Side-chain changes in a nanobody modelled against a MoaD/ThiS family protein

The target, a MoaD/ThiS family protein from a Planctomycetaceae bacterium: MRIHVELPSSLLHESGATPQISVTASSPLDAVQQLGRRFPQLEKRLFDSEGHLFPYLTMLHNGHPLLPAQMRAVACQDGDKLEIMTLAGGG

The starting nanobody: QVKLEESGGGSVQTGGSLRLTCAASGRILRVLPMGWFRQAPGKEREFVSGINLDTGRTGYADSVKGRFTISRDNAKNTVDLQMNSLKPEDTAIYYCAAIIYVITRGGSKVQLYWGQGTQVTVSS

A model of the two together, with the target as the first chain:
Amino acid sequence: MRIHVELPSSLLHESGATPQISVTASSPLDAVQQLGRRFPQLEKRLFDSEGHLFPYLTMLHNGHPLLPAQMRAVACQDGDKLEIMTLAGGG
Amino acid sequence: QVKLEESGGGSVQTGGSLRLTCAASGRILRVLPMGWFRQAPGKEREFVSGINLDTGRTGYADSVKGRFTISRDNAKNTVDLQMNSLKPEDTAIYYCAAIIYVITRGGSKVQLYWGQGTQVTVSS
Repeated sequence: MRIHVELPSSLLHESGATPQISVTASSPLDAVQQLGRRFPQLEKRLFDSEGHLFPYLTMLHNGHPLLPAQMRAVACQDGDKLEIMTLAGGG
Repeated sequence: QVKLEESGGGSVQTGGSLRLTCAASGRILRVLPMGWFRQAPGKEREFVSGINLDTGRTGYADSVKGRFTISRDNAKNTVDLQMNSLKPEDTAIYYCAAIIYVITRGGSKVQLYWGQGTQVTVSS
């Protein structure tokens, strides 16, 4: 499924990533994990050493916030939008 | 109207303790992450601590690990920051921040909110 991911500017500094990136993914978690593999600086800003999203991040699926269990369990559909928000760096 | 309000700031001597509280109020569907930032005179605002209200997972800046503890009360939409072993370099304005799923006239949305700040002063 083709997923449109929106990232806050605070995560993008010196990462090589753009504010909007499309990925082919089956779930919201799969989508952000693929972005982390593609952009190493983004991975460091998204995931802790145990592979969990940092607690100050929030993921929105089509404007609705996801619970942590939903990030893996929700099936993505073509044209879905994921948005990452953060407390850090952006105010 | 949705807002964040800090309380618990004040003055204390080196080695002392303070407990800050941040409360979210208004037309709220859910508070997502909440946390604390601080800004000392002449310095940039920096992350202190955060907690995800859904999971209970916490994060801390290296400079406060072992001395500060963040905790939540989901029923009240509050977080506390227990600050122990305070040092003069902890002197700053402490700001609460949260990402909140709010009720709007046109439905709902997710927004970042900041509190007004509370002064913490640690004297030698």

The site comprised the target's loop residues Phe54 to Tyr56, the stretch from Leu57 to Pro68, and a strand running from Met85 into the C-terminal tail. It was largely nonpolar, with Asp48 and His52 at one edge. All three of the binder's complementarity-determining regions (CDRs) reached it, as did framework residues Phe37 and Phe47. Numbering is sequential along each chain and follows no antibody scheme.

Every verdict on binding came from a calculation on a predicted structure, and nothing was measured. Each variant was made from the best design so far and compared with it, and its changes were dropped unless stated otherwise.

P33S/G50L gave a predicted loss. In CDR1, Pro33 had rested against target Tyr56 and Leu87, whereas serine only grazed target Thr58 and Leu87. The new Leu50 in CDR2 reached Tyr56 and Leu87 instead, but the binder's Phe47 lost Tyr56 and its Asn52 lost target Pro55. The added bulk may have displaced existing contacts as much as it supplied new ones.

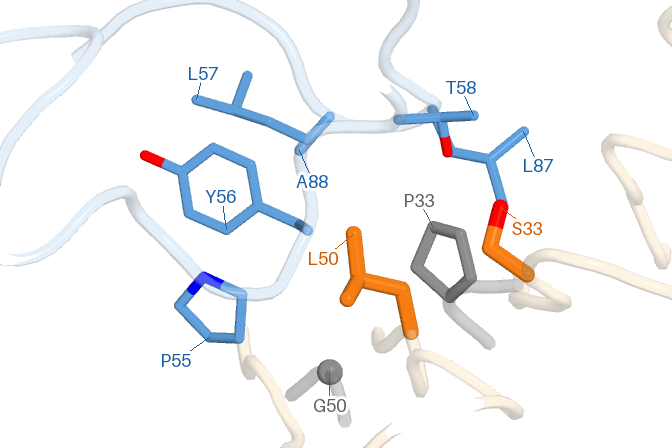
P33S/G50L near target Pro55, Tyr56, Thr58 and Leu87, with old side chains in gray, new ones in orange and target residues in blue. Each close-up shows one of several predicted models, with close polar atoms joined by dashes; the text follows the consensus of the predictions, so the two can differ.

R30G/N52D was strongly disfavored by the calculation. The binder's Arg30 had hydrogen-bonded to the backbone of target Pro65 and leaned on Leu67, and glycine kept neither contact. Asp52 still touched target Pro55, but placed a charge beside a nonpolar ring, where shedding water is costly. Either change could have been responsible.

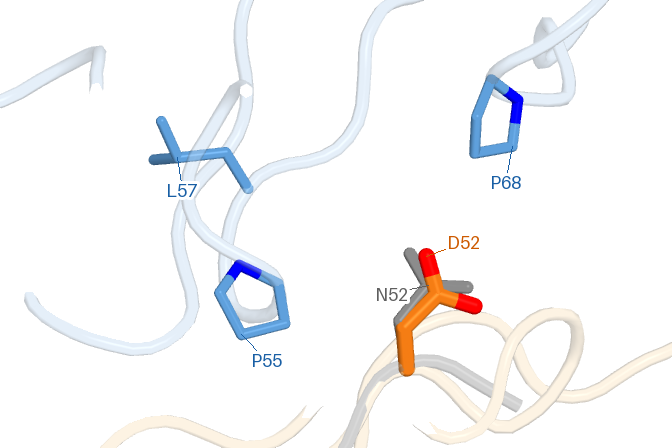
N52D beside target Pro55, Leu57 and Pro68.

G50K/T58V was predicted to be deleterious. Lys50 lay along target Tyr56 and hydrogen-bonded to the backbone of Gly90 in the tail, while the binder's Val58 made only a glancing contact. Meanwhile, binder Pro33 and Phe47 lost Tyr56, and Asn52 lost target Pro55. Both larger residues tried at position 50 thus accompanied a similar disruption, which suggested little spare room there.

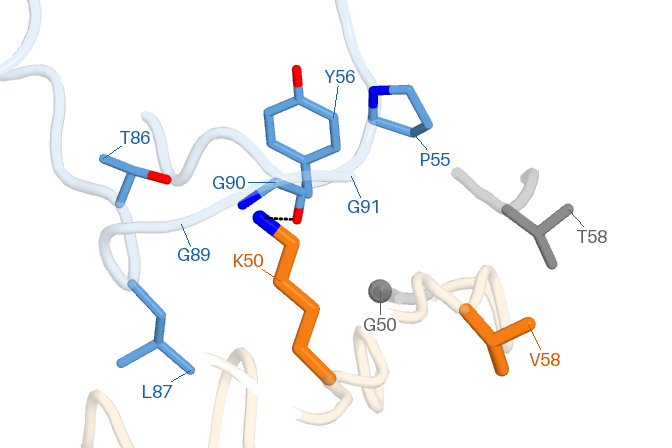
G50K/T58V with target Pro55, Tyr56 and the tail residues Gly89 to Gly91.

With N52E/I99Q came a large predicted loss, and the complex could no longer be modelled with confidence. Ile99 in CDR3 had covered target Met85, Thr86 and Leu87, a mostly greasy surface that probably suited an amide poorly. Glutamate also brought charge and extra length to the binder position facing target Pro55.

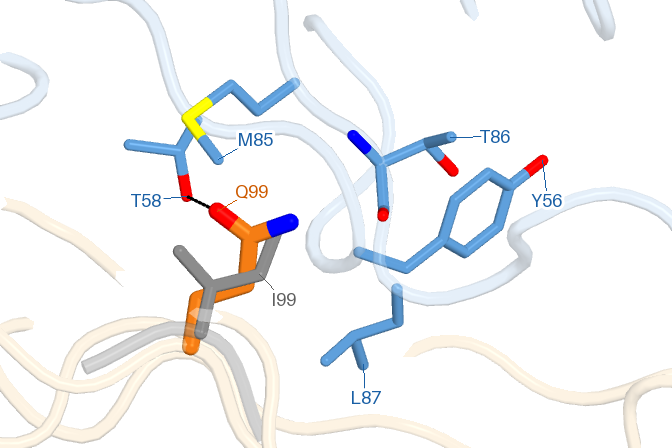
I99Q facing target Met85, Thr86 and Leu87.

G35R/L112V was predicted to be very harmful and likewise yielded no reliable binding arrangement. The binder's Gly35 and Leu112 had both bordered target Leu87, the glycine only faintly. Arginine would put a long, charged chain beside that leucine, and valine would shorten the reach of CDR3 toward it.

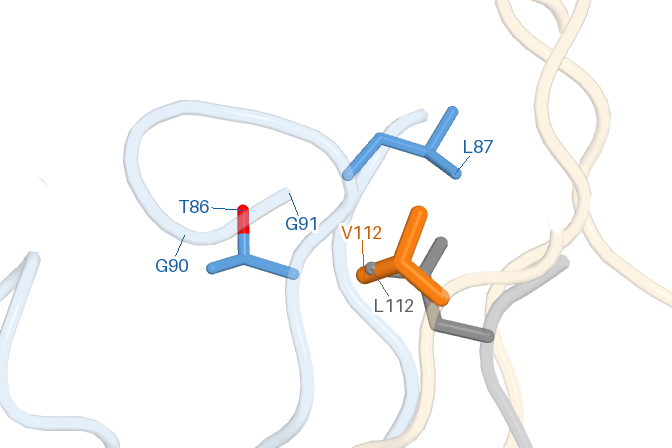
L112V near target Thr86 and Leu87, with the variant laid onto the earlier design's pose.

D54Y/G59I produced a predicted gain. The binder's Asp54 had touched target Leu67 alone, while tyrosine spanned both Leu67 and Pro68. Gly59 had scarcely reached target Pro55, while isoleucine settled against Phe54, Pro55 and Tyr56. Both CDR2 changes set larger, more hydrophobic side chains against nonpolar patches, a plausible source of the gain, though their shares could not be separated. This variant became the best design so far.

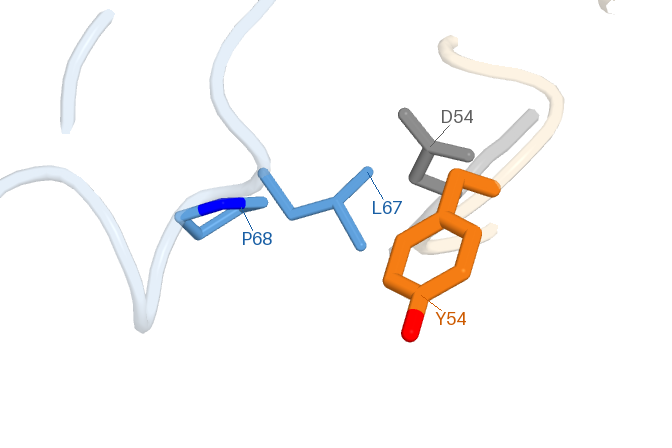
D54Y beside target Leu67 and Pro68.

For L32Y/G35L the calculation returned a large loss and no trustworthy model of the complex. The binder's Leu32 had sat against target Pro65, and Gly35 lay just within reach of target Leu87. Enlarging both may have crowded the CDR1 side of the interface.

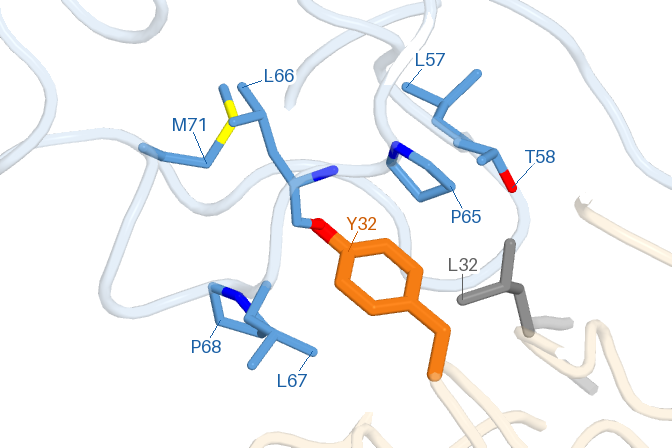
L32Y among target Thr58, Pro65 and Leu67.

I51L/V110T was disfavored by the calculation. Val110 in CDR3 had fitted against target Leu60, Pro65 and Met85. Threonine, similar in shape but with a hydroxyl replacing a methyl, kept Leu60 and Met85 and lost Pro65. In CDR2, Leu51 gave up a marginal contact with target Pro55. These small differences did not reveal which change mattered.

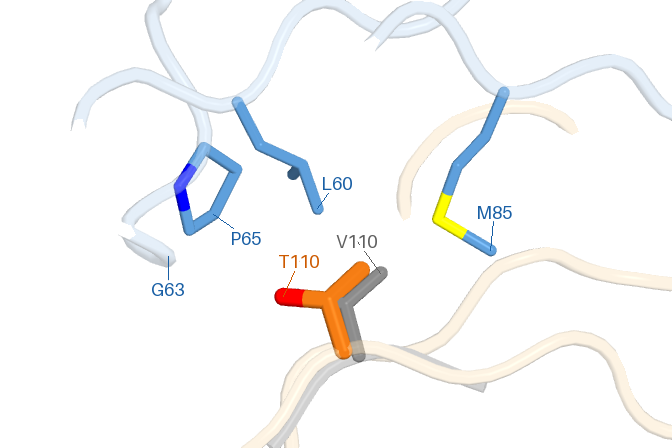
V110T with target Leu60, Pro65 and Met85.

G35L/N52A was predicted to be highly deleterious, with no dependable placement of the binder. Alanine trimmed the side chain that had met target Pro55, and leucine again added bulk next to target Leu87. A large residue at binder position 35 had now accompanied the same result with different partner changes, pointing to a tight space.

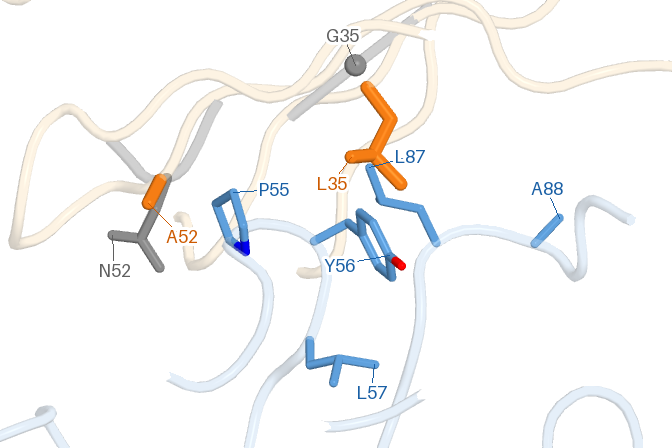
G35L/N52A near target Pro55, Tyr56 and Leu87, with the variant laid onto the earlier design's pose.

I59Y/V110T was predicted to be neutral. The binder's Tyr59 retained target Pro55 and Tyr56 but not Phe54, and Thr110 retained only target Leu60. The thinner contacts did not explain the unchanged outcome. Unless tyrosine compensated for it, threonine at 110 cost little, which cast some suspicion on I51L in the earlier pairing.

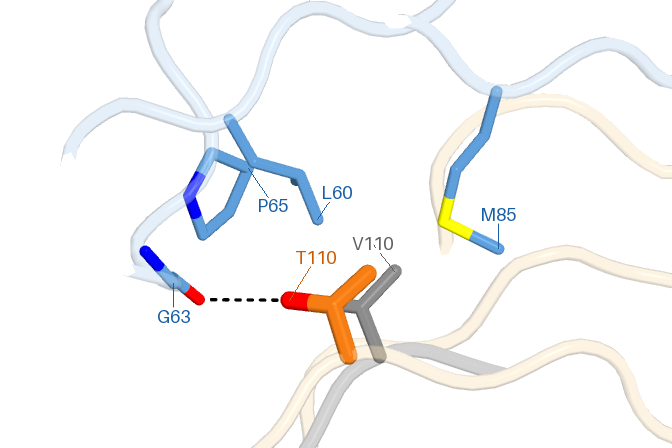
V110T near target Leu60, Gly63, Pro65 and Met85.

R30K/L32F led to a predicted loss. In the best design so far, Arg30 only brushed target Pro65 and Leu67, and lysine made no lasting contact. Phe32 kept Pro65 and added target Thr58, and the binder's Asn52 gained a hydrogen bond to the backbone of target Pro55. The contacts left the loss unexplained, although neither aromatic residue tried at position 32 was part of a favored variant.

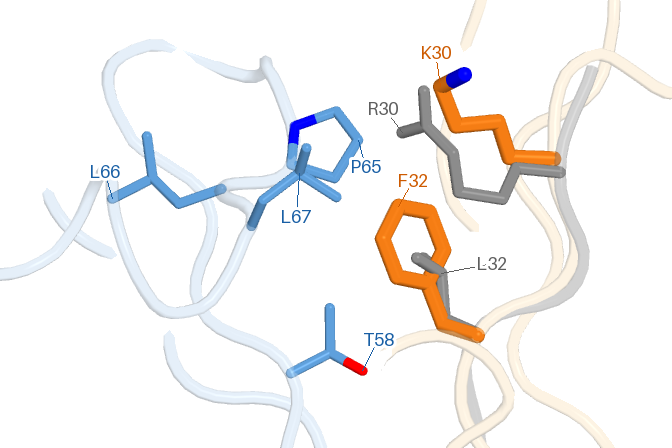
R30K/L32F alongside target Thr58, Pro65 and Leu67.

R30L/G35A was predicted to be harmless, though no better. Leu30 just skimmed target Leu67, so the arginine appeared dispensable in this design. Ala35 made a firmer contact with target Leu87 than glycine had, while the binder's Phe37 lost target Ala88. Position 35 apparently had room for a methyl group.

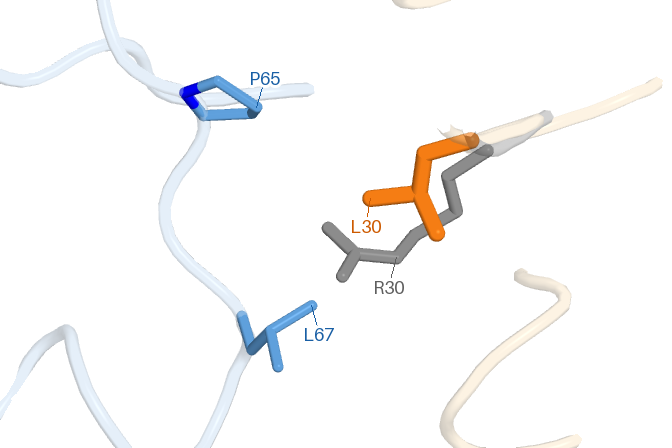
R30L near target Pro65 and Leu67.

P33V/R57Y brought a large predicted loss. Val33 held on to target Leu87 but lost Tyr56. In CDR2, Arg57 had formed a salt bridge with target Asp48, hydrogen-bonded to the backbone of target Leu53, and lain against His52 and Pro55. Tyrosine kept only Pro55. Losing a positive charge suited to this polar edge was a likely contributor, though it was not tested alone.

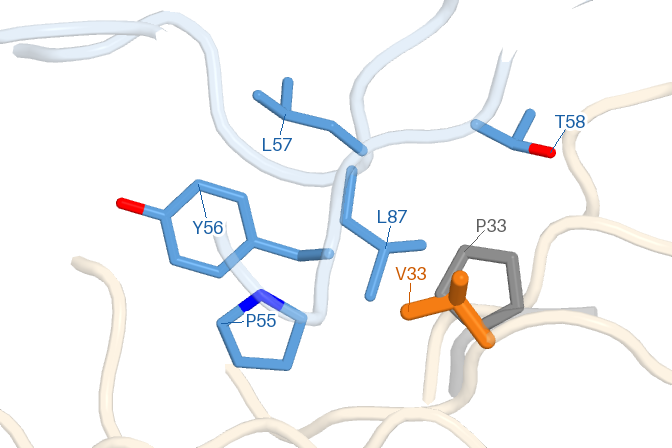
P33V with target Tyr56, Thr58 and Leu87.

P33Y/T55L was heavily disfavored, and the calculation found no convincing way to seat the binder. Its compact Pro33 had fitted between target Tyr56 and Leu87, where a tyrosine ring may have been too large. Leucine also replaced the smaller, more polar Thr55 of CDR2, which had touched target Pro68.

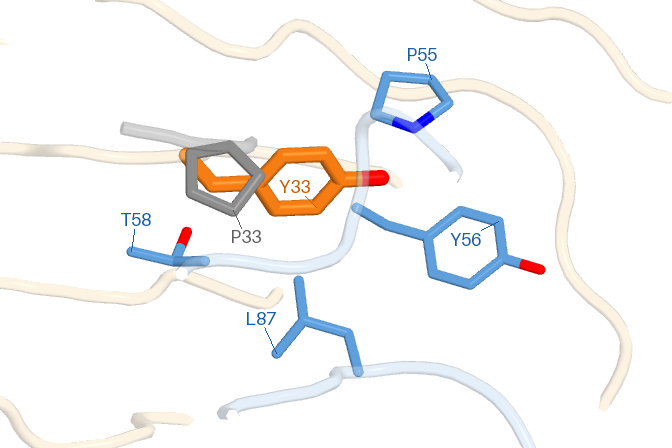
P33Y between target Tyr56 and Leu87.

N52G/L112D was predicted to be harmful. Glycine left the binder with only a trace of the contact Asn52 had made with target Pro55. Leu112 had loosely bordered target Met85, Thr86 and Leu87, whereas aspartate grazed Met85 alone. Reduced packing and a charge beside nonpolar residues were both reasonable explanations.

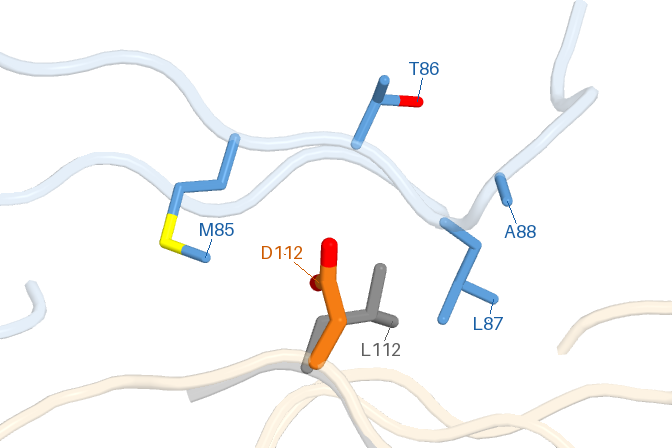
L112D near target Met85, Thr86 and Leu87.

N52L/T58V resulted in a large predicted loss. Leu52 touched target Pro68 as well as Pro55, but the binder's Tyr54 lost its own contact with Pro68, as though the two competed for it. Binder position 58 stayed at the fringe of Pro55. Every replacement of Asn52, whether smaller, acidic or hydrophobic, had belonged to a disfavored variant, though always alongside another change.

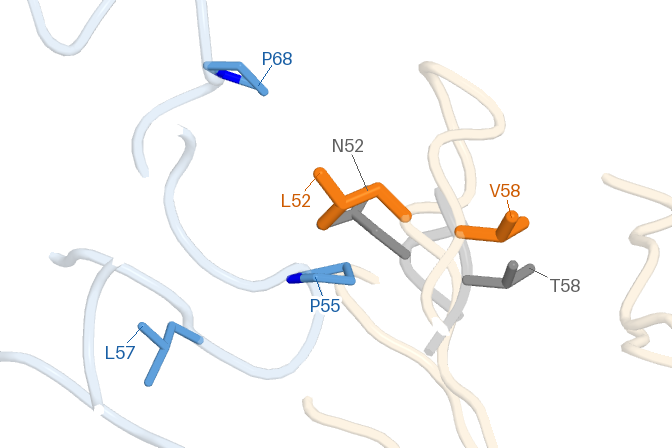
N52L/T58V with target Pro55, Leu57 and Pro68.

I51F/Y101P was predicted to be severely deleterious and gave no credible model of the complex. Tyr101 in CDR3 had hydrogen-bonded to target His64 and rested on Pro65. Proline could not supply that bond and would constrain the loop's backbone. Phenylalanine at binder position 51, which had hardly touched the target, may also have disturbed the nanobody's own packing.

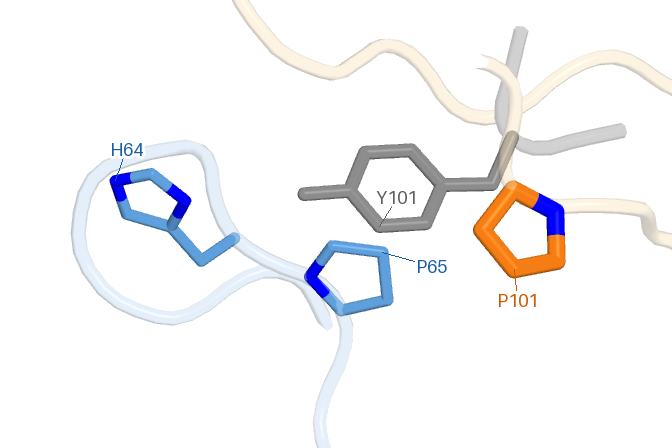
Y101P beside target His64 and Pro65.

L53M/A97S was favored by the calculation. Binder position 53 made no persistent target contact as either leucine or methionine. At the base of CDR3, Ala97 had only just reached target Leu87, whereas serine sat against it and hydrogen-bonded to its backbone. A small hydroxyl satisfying a main-chain group was the likelier source of the gain, which came despite binder Arg57 slipping off target His52. Both changes were kept in the best design so far.

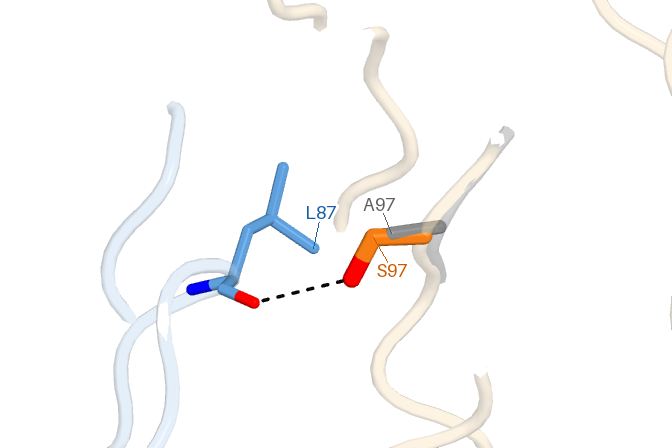
A97S beside target Leu87.

L29I/P33N was predicted to be beneficial. Binder position 29 stayed clear of the target before and after. Asn33 gave up proline's contact with target Tyr56 but kept Leu87, and it hydrogen-bonded to target Thr58 and the backbones of Pro55 and Leu57. Binder Arg57 also returned to target His52. An amide can both donate and accept hydrogen bonds, and this one apparently had a reach and shape that serine, valine and tyrosine lacked. Both changes were carried forward.

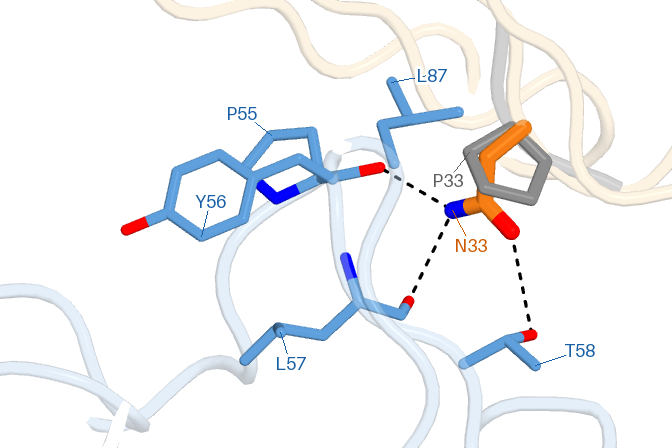
P33N among target Pro55, Leu57, Thr58 and Leu87.

The best design overall combined L29I/P33N/L53M/D54Y/G59I/A97S. It showed a large predicted gain over the starting nanobody, and its interface was modelled with confidence.

Its sequence: QVKLEESGGGSVQTGGSLRLTCAASGRIIRVLNMGWFRQAPGKEREFVSGINMYTGRTIYADSVKGRFTISRDNAKNTVDLQMNSLKPEDTAIYYCSAIIYVITRGGSKVQLYWGQGTQVTVSS

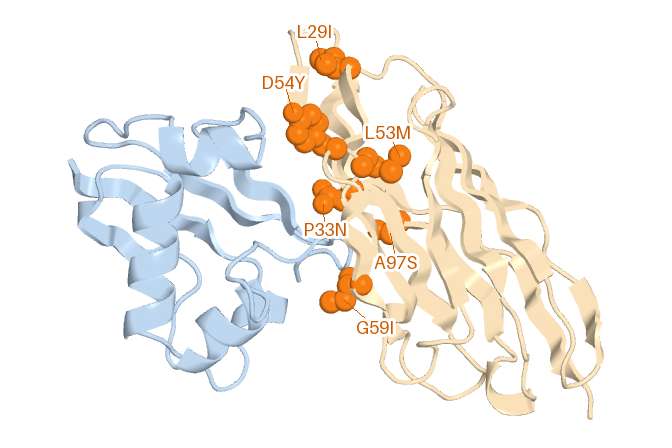
The final complex, with the target in pale blue, the binder in pale orange and the side chains that differ from the start as orange spheres.

The predictions favored a binder that covered the target's nonpolar patches and met nearby backbone groups with short, neutral, polar side chains. Target Leu87 was a hub, surrounded by the binder's hydrophobic Phe37, Ile99 and Leu112 and by Asn33 and Ser97, both of which hydrogen-bonded to target backbone. The ridge from target Phe54 to Tyr56 suited isoleucine or tyrosine at binder position 59, with Phe47 and Asn52 alongside. Target Leu67 and Pro68 suited a tyrosine at 54, and target Pro65 was covered by Leu32, Val110 and Tyr101, the last also bonding to target His64. Arginine appeared worth keeping at binder position 57, by the polar edge, although the final model showed it bonded to target His52 without the salt bridge to Asp48.

The calculation disfavored variants with anything larger than alanine at binder position 35, bulk at 50, aromatic rings at 32 or 33, any replacement of Asn52, or the loss of Ile99, Tyr101 or Leu112. Since changes came in pairs, these cautions remained inferences. New charges beside the nonpolar patches fared poorly in the predictions, as did added contacts that came at a neighbor's expense.